The target was an ImmA/IrrE family metallo-endopeptidase from Eubacterium ventriosum.

Target sequence: MNKGKQLETLVHFATSIGCHVSLVPLQYNDGRVKGKRIGIRATMSIDEYVHNIAHELAHIYLHTGEVDMNDKEKEAQAEGVANLIEGILEKC

Starting minibinder sequence: MTKKKKKKFFTEIIDEVNKKMDKSSGDTKAAIKKEMGDAFRFDDGDYDEKVLKKVIKFILKLISFILKIFAKKAKERFERRRKKKR

Predicted complex (target, then binder):
């Protein structure tokens, strides 16, 4: 699956599970999540969009609510799941 | 969890994923297995089984969604081809 298709598929998947992806004027971060809203910095490559959306989706799915885990562990898990998502999209 | 138990549990997860991914491609199964292994290389035996189950469910949802997209697009292509034969 090409990168443009990966991005389209990932955004549609996020929508299918109740999330909303939008481009926002972030200064310091590539992405941010609030509830089920995913904000992505507006000027990035397609590869960066795919990775950052996948990263924030992982936070929504794994780390919403009370999670007995420090921030370092949460970020490591989100990054690992993002890499897994990208690998699956690349192969499909 | 010991390395043997981790490997067995991971194999069971791959088997569940494979049920969703159609049985037709061994290369696809191997690629998913590798990606899941890399994602869980957060080492030293402190994997919470609950976290791992959450990741599996999430990945199965993603795979199911992708398969629905491919099936829908195939159906739409057949319908367009029938309309053009008029």
């Amino acid at each position: 699956m090409n990168k443009g298709k990966q991005l389209e598929t990932l955004v549609h998947f996020a929508t299918s599970i109740g999330c909303h992806v939008s481009l926002v004027p972030l200064q310091y971060n590539d992405g941010r999540v609030k509830g089920k809203r995913i904000g992505i910095r507006a000027t990035m490559s397609i590869d960066e969009y795919v990775h950052n959306i996948a990263h924030e989706l992982a936070h929504i799915y794994l780390h919403t609510g009370e999670v007995d885990m420090n921030d370092k562990e949460k970020e490591a898990q989100a990054e690992g799941v993002a890499n897994l998502i990208e690998g699956i999209l690349e192969k499909c | 969890m010991t390395k043997k138990k981790k490997k067995k549990f991971f194999t069971e997860i791959i088997d569940e994923v494979n049920k969703k991914m159609d049985k037709s491609s061994g290369d696809t199964k191997a690629a998913i297995k590798k990606e899941m292994g890399d994602a869980f290389r957060f080492d030293d035996g402190d994997y919470d089984e609950k976290v791992l189950k959450k990741v599996i469910k999430f990945i199965l949802k993603l795979i199911s969604f992708i398969l629905k997209i491919f099936a829908k697009k195939a159906k739409e292509r057949f319908e367009r081809r029938r309309k053009k034969k008029r």

All structures and outcomes here came from computation, and none was measured experimentally.

## Variant 1: K54M/V55F/K73D

These mutations fell in helix 3 of the starting binder, which had no reliable placement on the target and so no assignable contacts. The binder with K54M/V55F/K73D was predicted to underperform the parent sequence. It could not be placed reliably either, leaving the decline unexplained.

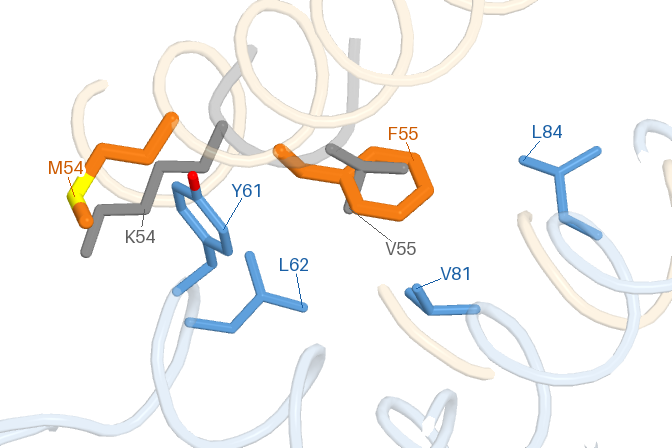
Binder mutations V55F and K54M near target Y61, L62, V81 and L84, with old side chains gray, new ones orange and target residues blue. Each close-up shows one of several predicted models, with close polar atoms joined by dashes; the text goes by what most predictions agree on, which may be fewer bonds.

## Variant 2: I59Y/F65L

Binder I59 and F65, both in helix 3, had no established partners. The predicted verdict on I59Y/F65L was worse binding. Adding a ring at one position and removing one at another yielded no dependable binding mode.

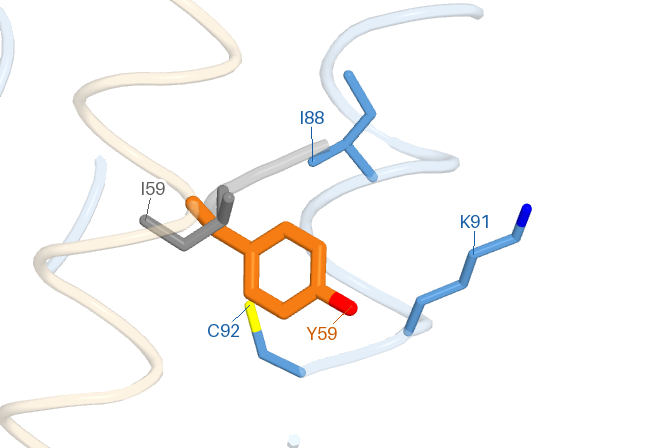
I59Y near target I88, K91 and C92, with the old binder laid onto the new pose.

## Variant 3: L62M/I66W/K73I

Binder L62, I66 and K73 also lay in helix 3, with unknown contacts. L62M/I66W/K73I weakened the modelled interaction. Despite the added hydrophobic surface, the docking was too uncertain to suggest why.

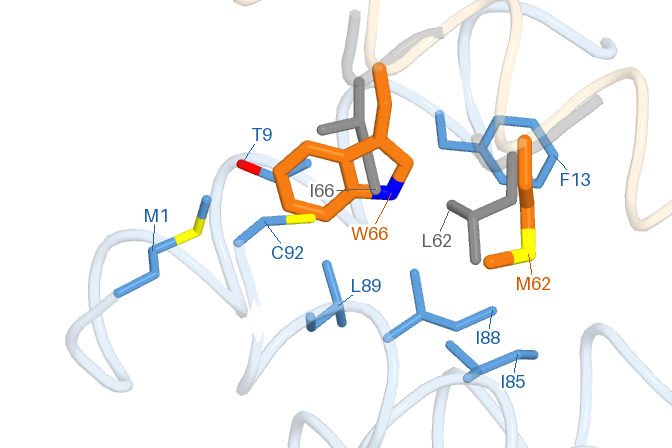
I66W and L62M near target M1, F13, I85, I88 and C92.

## Variant 4: A31Y/F58M

Neither binder A31 in helix 2 nor F58 in helix 3 had defined contacts. Applied to the parent sequence, A31Y/F58M was predicted to be roughly neutral for binding. The binder's position stayed unresolved, and neither mutation was kept.

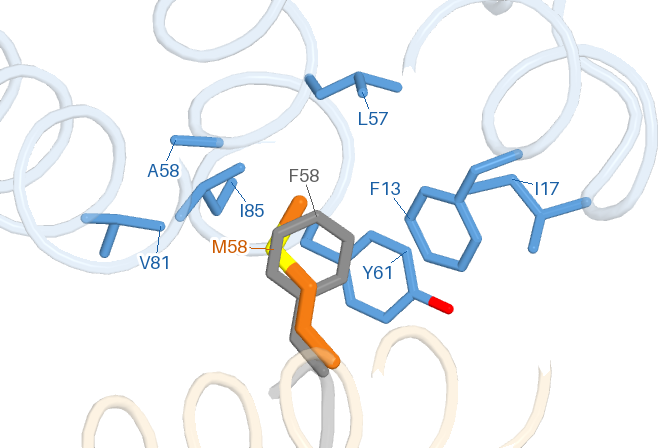
F58M near target F13, Y61, V81 and I85.

## Variant 5: F42Y/F58L/F65W

Three binder phenylalanines without known partners changed, one in helix 2 and two in helix 3. The binder with F42Y/F58L/F65W roughly matched the parent sequence in predicted binding. No trustworthy interface emerged, and the starting sequence remained the parent.

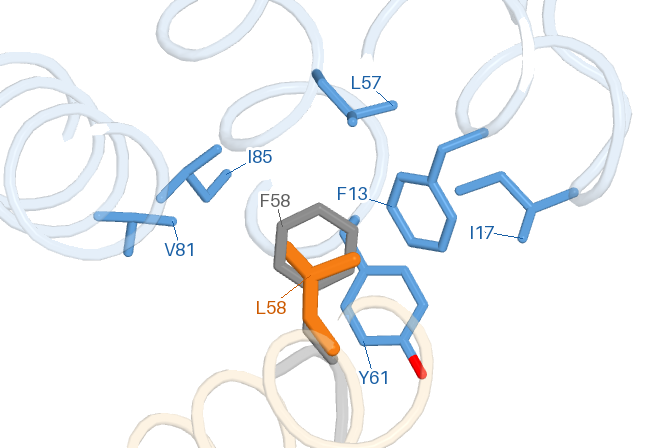
F58L near target F13, Y61, V81 and I85.

## Variant 6: F42D/I63V

Binder F42 in helix 2 became acidic and I63 in helix 3 became smaller; neither had assignable contacts. With F42D/I63V, computed binding held about steady. The complex was again too uncertain to interpret, and the pair was dropped.

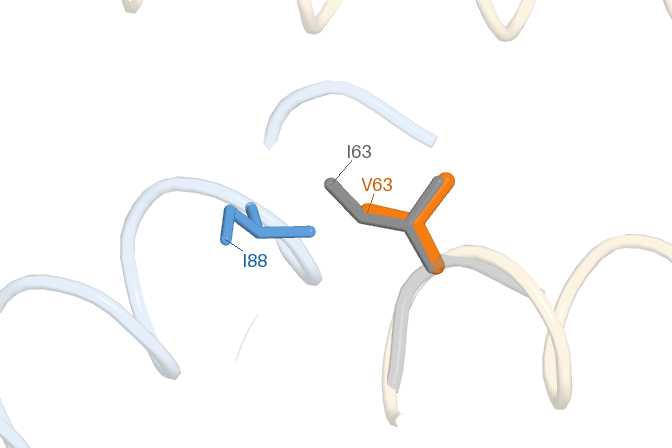
I63V near target I88.

## Variant 7: A39F/D43Y

Aromatic residues replaced binder A39 and D43, helix 2 positions with no established contacts. A39F/D43Y greatly strengthened the predicted interaction, and this variant became the parent sequence.

The binder now docked convincingly, with F39 against target G80, V81 and L84, and Y43 against target G80. Glycine leaves an exposed patch on a helix, which the broad rings probably covered better than a small alanine and a charged aspartate could. Neither mutation was tested alone.

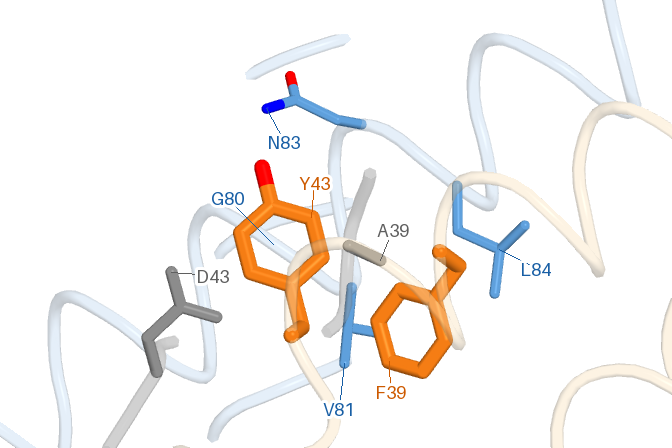
A39F and D43Y near target G80, V81, N83 and L84.

## Variant 8: Y47F/I59P

Binder loop residue Y47 touched target Q77 and V81 and hydrogen-bonded to the Q77 backbone, while binder I59 lay against target L84 and I88. Applied to the parent sequence, Y47F/I59P was predicted to strongly disfavor binding. Reliable docking was lost. Proline probably distorted helix 3, and phenylalanine lacked the hydrogen-bonding hydroxyl, so either could have contributed.

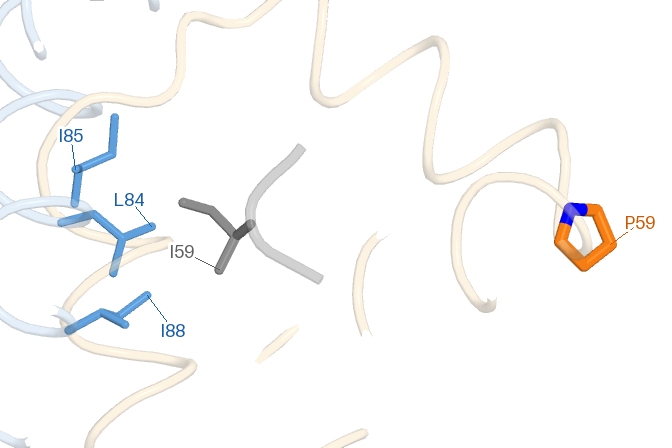
I59P near target L84, I85 and I88, with the variant laid onto the earlier design's pose.

## Variant 9: E35R/V55I

Binder E35, in helix 2, touched target G87 and formed a salt bridge with K91; binder V55 contacted target L62 and V81. The binder with E35R/V55I fell far below the parent sequence in predicted binding. I55 kept the same partners, while R35 stayed on target G87 but paired with E90. The new salt bridge apparently could not replace the old one, although crowding by isoleucine was also possible.

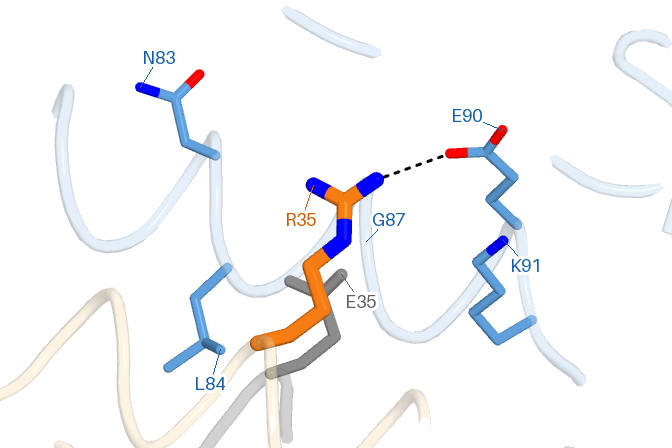
E35R near target G87, E90 and K91.

## Variant 10: F39P/K73Y

Binder F39 covered target G80, V81 and L84, and binder K73 sat near the like-charged target K5. The computed verdict on F39P/K73Y was much worse binding. The binder no longer had a credible placement. Losing the ring and putting proline into helix 2 likely outweighed any relief of charge repulsion.

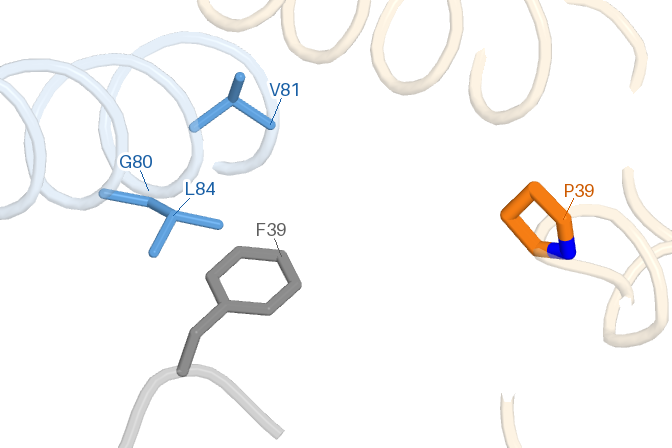
F39P near target G80, V81 and L84, with the variant laid onto the earlier design's pose.

## Variant 11: F39M/K54R

Binder F39 rested on target G80, V81 and L84, and binder K54 on target L62. F39M/K54R sharply weakened the modelled interaction. Docking became uncertain even though methionine suits helices, suggesting that a flexible chain was a poor substitute for the flat ring. A contribution from K54R could not be excluded.

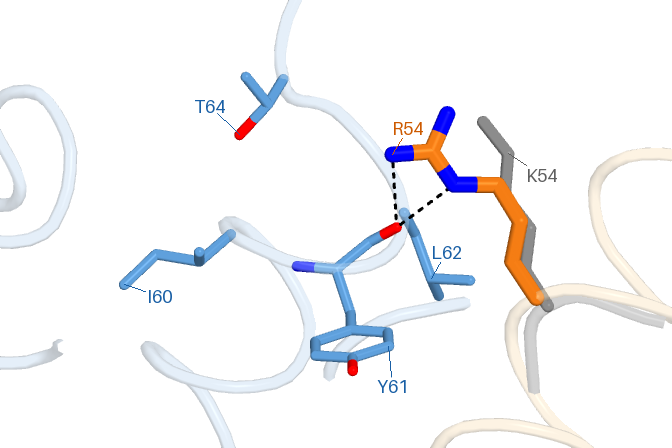
K54R near target I60, Y61, L62 and T64.

## Variant 12: E35K/F39L

Binder E35 met target G87 and K91, and binder F39 met target G80, V81 and L84. In the parent sequence, E35K/F39L strongly disfavored predicted binding. K35 kept G87 but lost the K91 salt bridge, and L39 reached only L84. Elsewhere, binder K61 gained target Y61, while binder Y47 lost its packing against target Q77. Charge reversal and poorer coverage of G80 were both plausible causes.

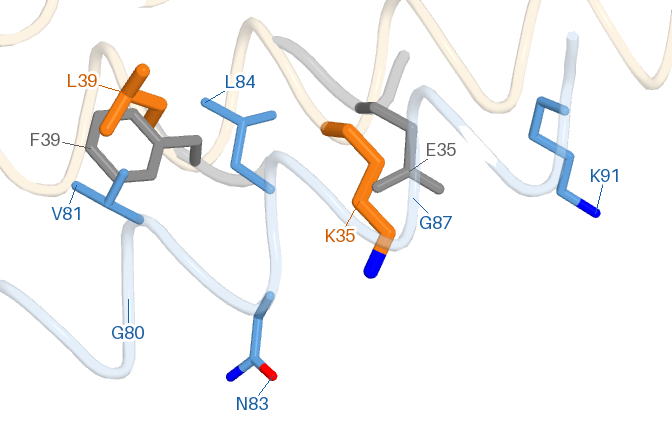
F39L and E35K near target G80, L84, G87 and K91.

## Variant 13: F58Y/F65M

Binder F58 contacted target F13, Y61 and I85, while binder F65 lay across target T9, H12, F13 and S16. The binder with F58Y/F65M was predicted to underperform the parent sequence. Y58 added target L57 and V81, and binder K54 gained a hydrogen bond to the target L62 backbone, but M65 lost S16. Burying a hydroxyl at 58 or giving up the ring at 65 may have cost more than the new contacts returned.

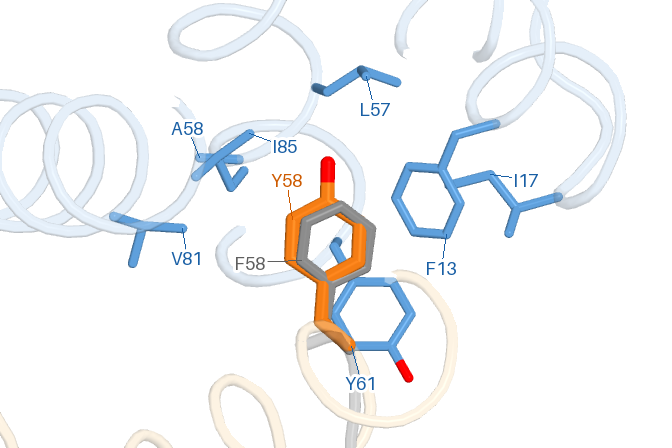
F58Y near target F13, L57, Y61, V81 and I85.

## Variant 14: F58L/F78K

Binder F58 touched target F13, Y61 and I85, whereas F78, further along helix 3, had no persistent target contact. With F58L/F78K, predicted binding improved, and both mutations were carried forward.

L58 kept F13 and Y61 but lost I85, and K78 found no lasting partner, so the contacts did not explain the gain. Leucine may have fitted more comfortably, or lysine may have better suited a position outside the interface.

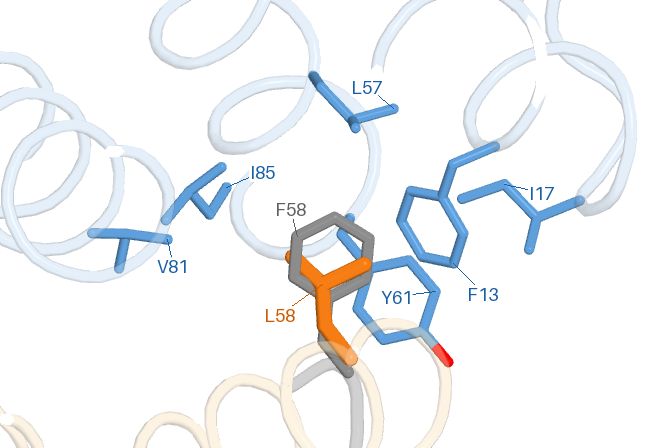
F58L near target F13, Y61 and I85.

## Variant 15: A31I/Y47F

Binder A31 touched target K91, and binder Y47 lay on target Q77 and V81, hydrogen-bonded to the Q77 backbone. A31I/Y47F weakened the predicted interaction. I31 added target C92, and F47 kept its packing without the hydrogen bond. Binder E35 gained target I88, but binder I32, K54 and I66 lost target I88, Y61 and C92, respectively. The missing hydroxyl or a shift caused by the bulkier isoleucine could have been responsible.

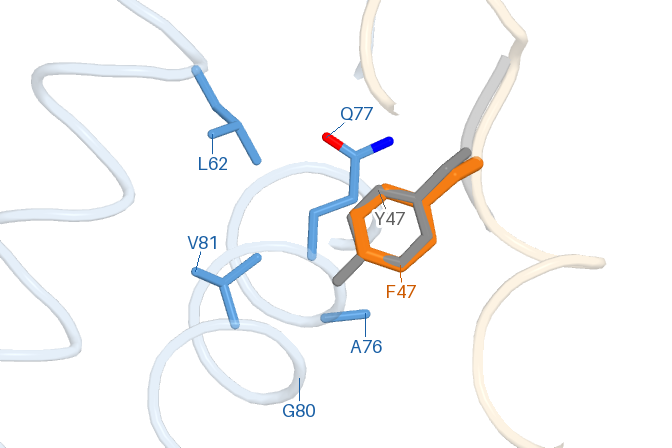
Y47F near target Q77, G80 and V81.

## Variant 16: E35N/K57N

Binder E35 touched target G87 and paired with K91, while binder K57 in helix 3 leaned on target Y61. Applied to the parent sequence, E35N/K57N heavily disfavored computed binding. N57 added a hydrogen bond to Y61, but N35 kept only G87, and binder I32 lost target C92. Like the basic replacements, neutral asparagine gave up the K91 salt bridge, suggesting that negative charge mattered here.

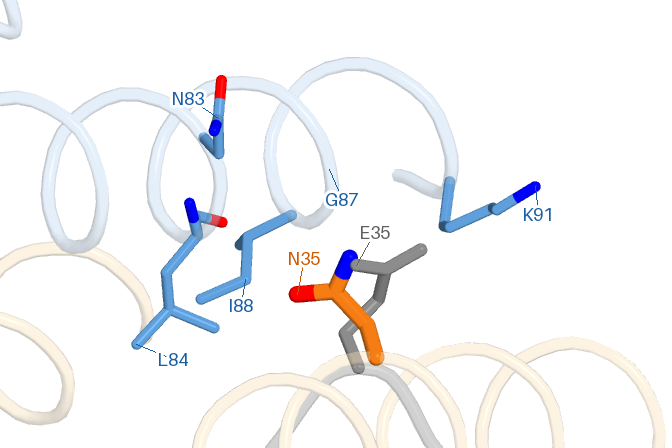
E35N near target G87, I88 and K91.

## Variant 17: D15K/D46L/K73E

Binder D15 in helix 1 had no lasting target contact, loop residue D46 hydrogen-bonded through its backbone to target Q77, and binder K73 lay near target K5. The binder with D15K/D46L/K73E was predicted to outbind the parent sequence and replaced it.

L46 kept the hydrogen bond and added packing against target A76 and Q77, while binder E73 formed a salt bridge with target K5. Binder Y47 gained a hydrogen bond to the backbone of target V81, which binder F39 stopped touching. Better loop packing and a repulsion turned into attraction were likely contributors, though neither was isolated.

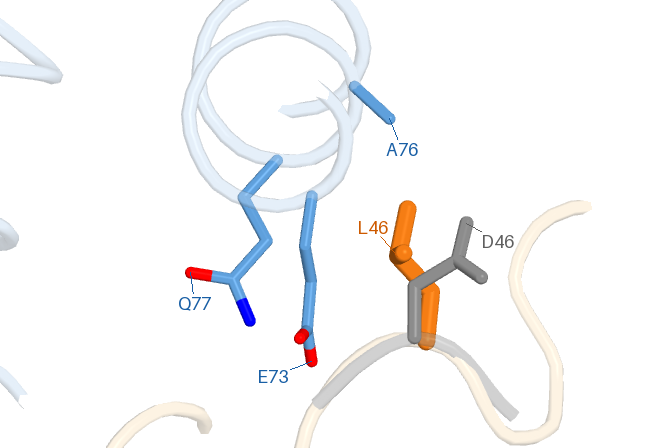
D46L near target E73, A76 and Q77.

## Variant 18: A31I/F40V

In binder helix 2, A31 touched target K91, and F40 had no consistent target partner. The predicted verdict on A31I/F40V was far worse binding. I31 kept K91, and V40 gained no partner. Binder E35 and F39 picked up target I88 and V81, respectively, but binder I32 and I66 lost target C92, and binder L62 lost target I88. Extra bulk at 31 or lost internal support from F40 may have shifted the helices.

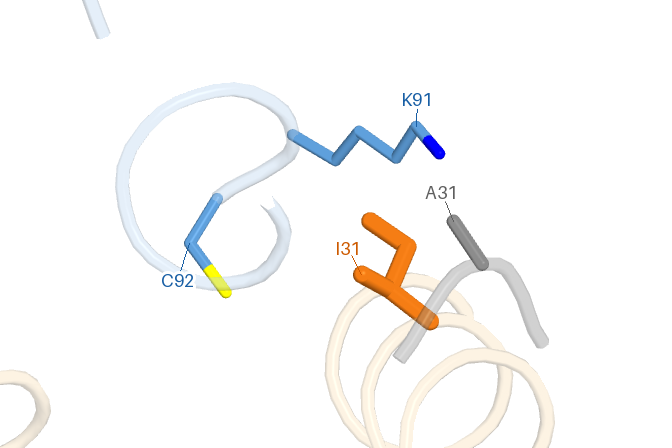
A31I near target K91 and C92.

## Variant 19: A31I/Y47F

In this parent sequence, binder A31 touched target K91, and binder Y47 hydrogen-bonded to the backbones of target Q77 and V81. A31I/Y47F weakened the modelled interaction here too. F47 kept its packing but lost both bonds. I31 reached target C92, which binder I32 and I66 lost, while binder E35, I66 and I69 gained target I88, M1 and T9, respectively. Those gains apparently did not repay the lost hydrogen bonds and altered packing.

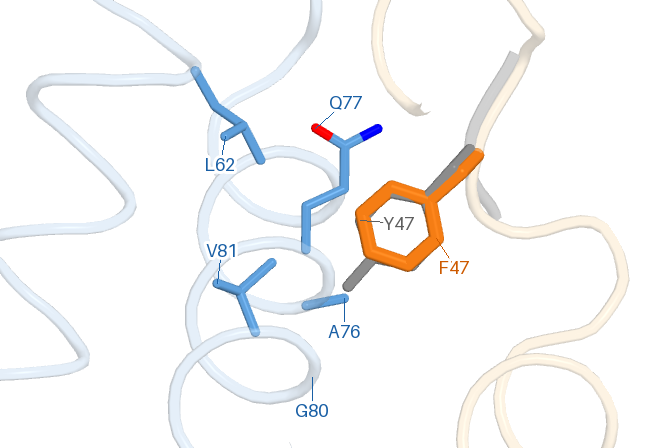
Y47F near target A76, Q77 and V81.

## The final design and what the target favored

Variant 17 was the best design overall, with a confidently modelled interface and far better predicted binding than the start. It carried D15K/A39F/D43Y/D46L/F58L/K73E/F78K.

Final sequence: MTKKKKKKFFTEIIKEVNKKMDKSSGDTKAAIKKEMGDFFRFYDGLYDEKVLKKVIKLILKLISFILKIFAKEAKERKERRRKKKR

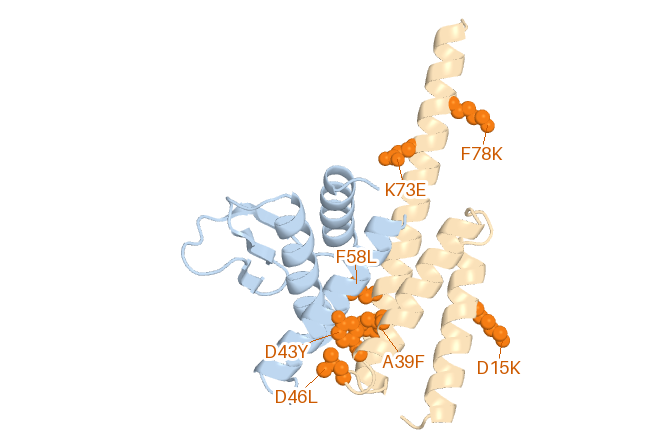
The final complex, with the target pale blue, the binder pale orange and side chains that differ from the start as orange spheres.

In binder helix 2, the predictions favored aromatic rings at 39 and 43 over target G80, with F39 also touching target L84 and Y43 hydrogen-bonding to target N83. Beside target K91, they favored glutamate at binder position 35 and a small residue at 31. In the binder loop, they favored leucine at 46 against target A76 and Q77, and tyrosine at 47 for its hydrogen bonds to the target backbone.

Binder helix 3 supplied a broad hydrophobic face. Its V51, V55 and L58 covered the patch around target Y61 and L62, while binder I59 and L62 joined I32 of helix 2 around target I88. Binder F65 lay along the helix bearing target F13, and binder I66 and F70 reached target C92. Once the binder was docked, the predictions also favored glutamate at its position 73, opposite target K5.

The predictions disfavored binders with proline in the contacting helices, a nonaromatic residue at 39 or 65, a basic or neutral residue at 35, isoleucine at 31, or no hydroxyl at 47. Every variant combined mutations, so these preferences remained inferences, best supported at 35 and 39, where several different replacements all accompanied large predicted losses.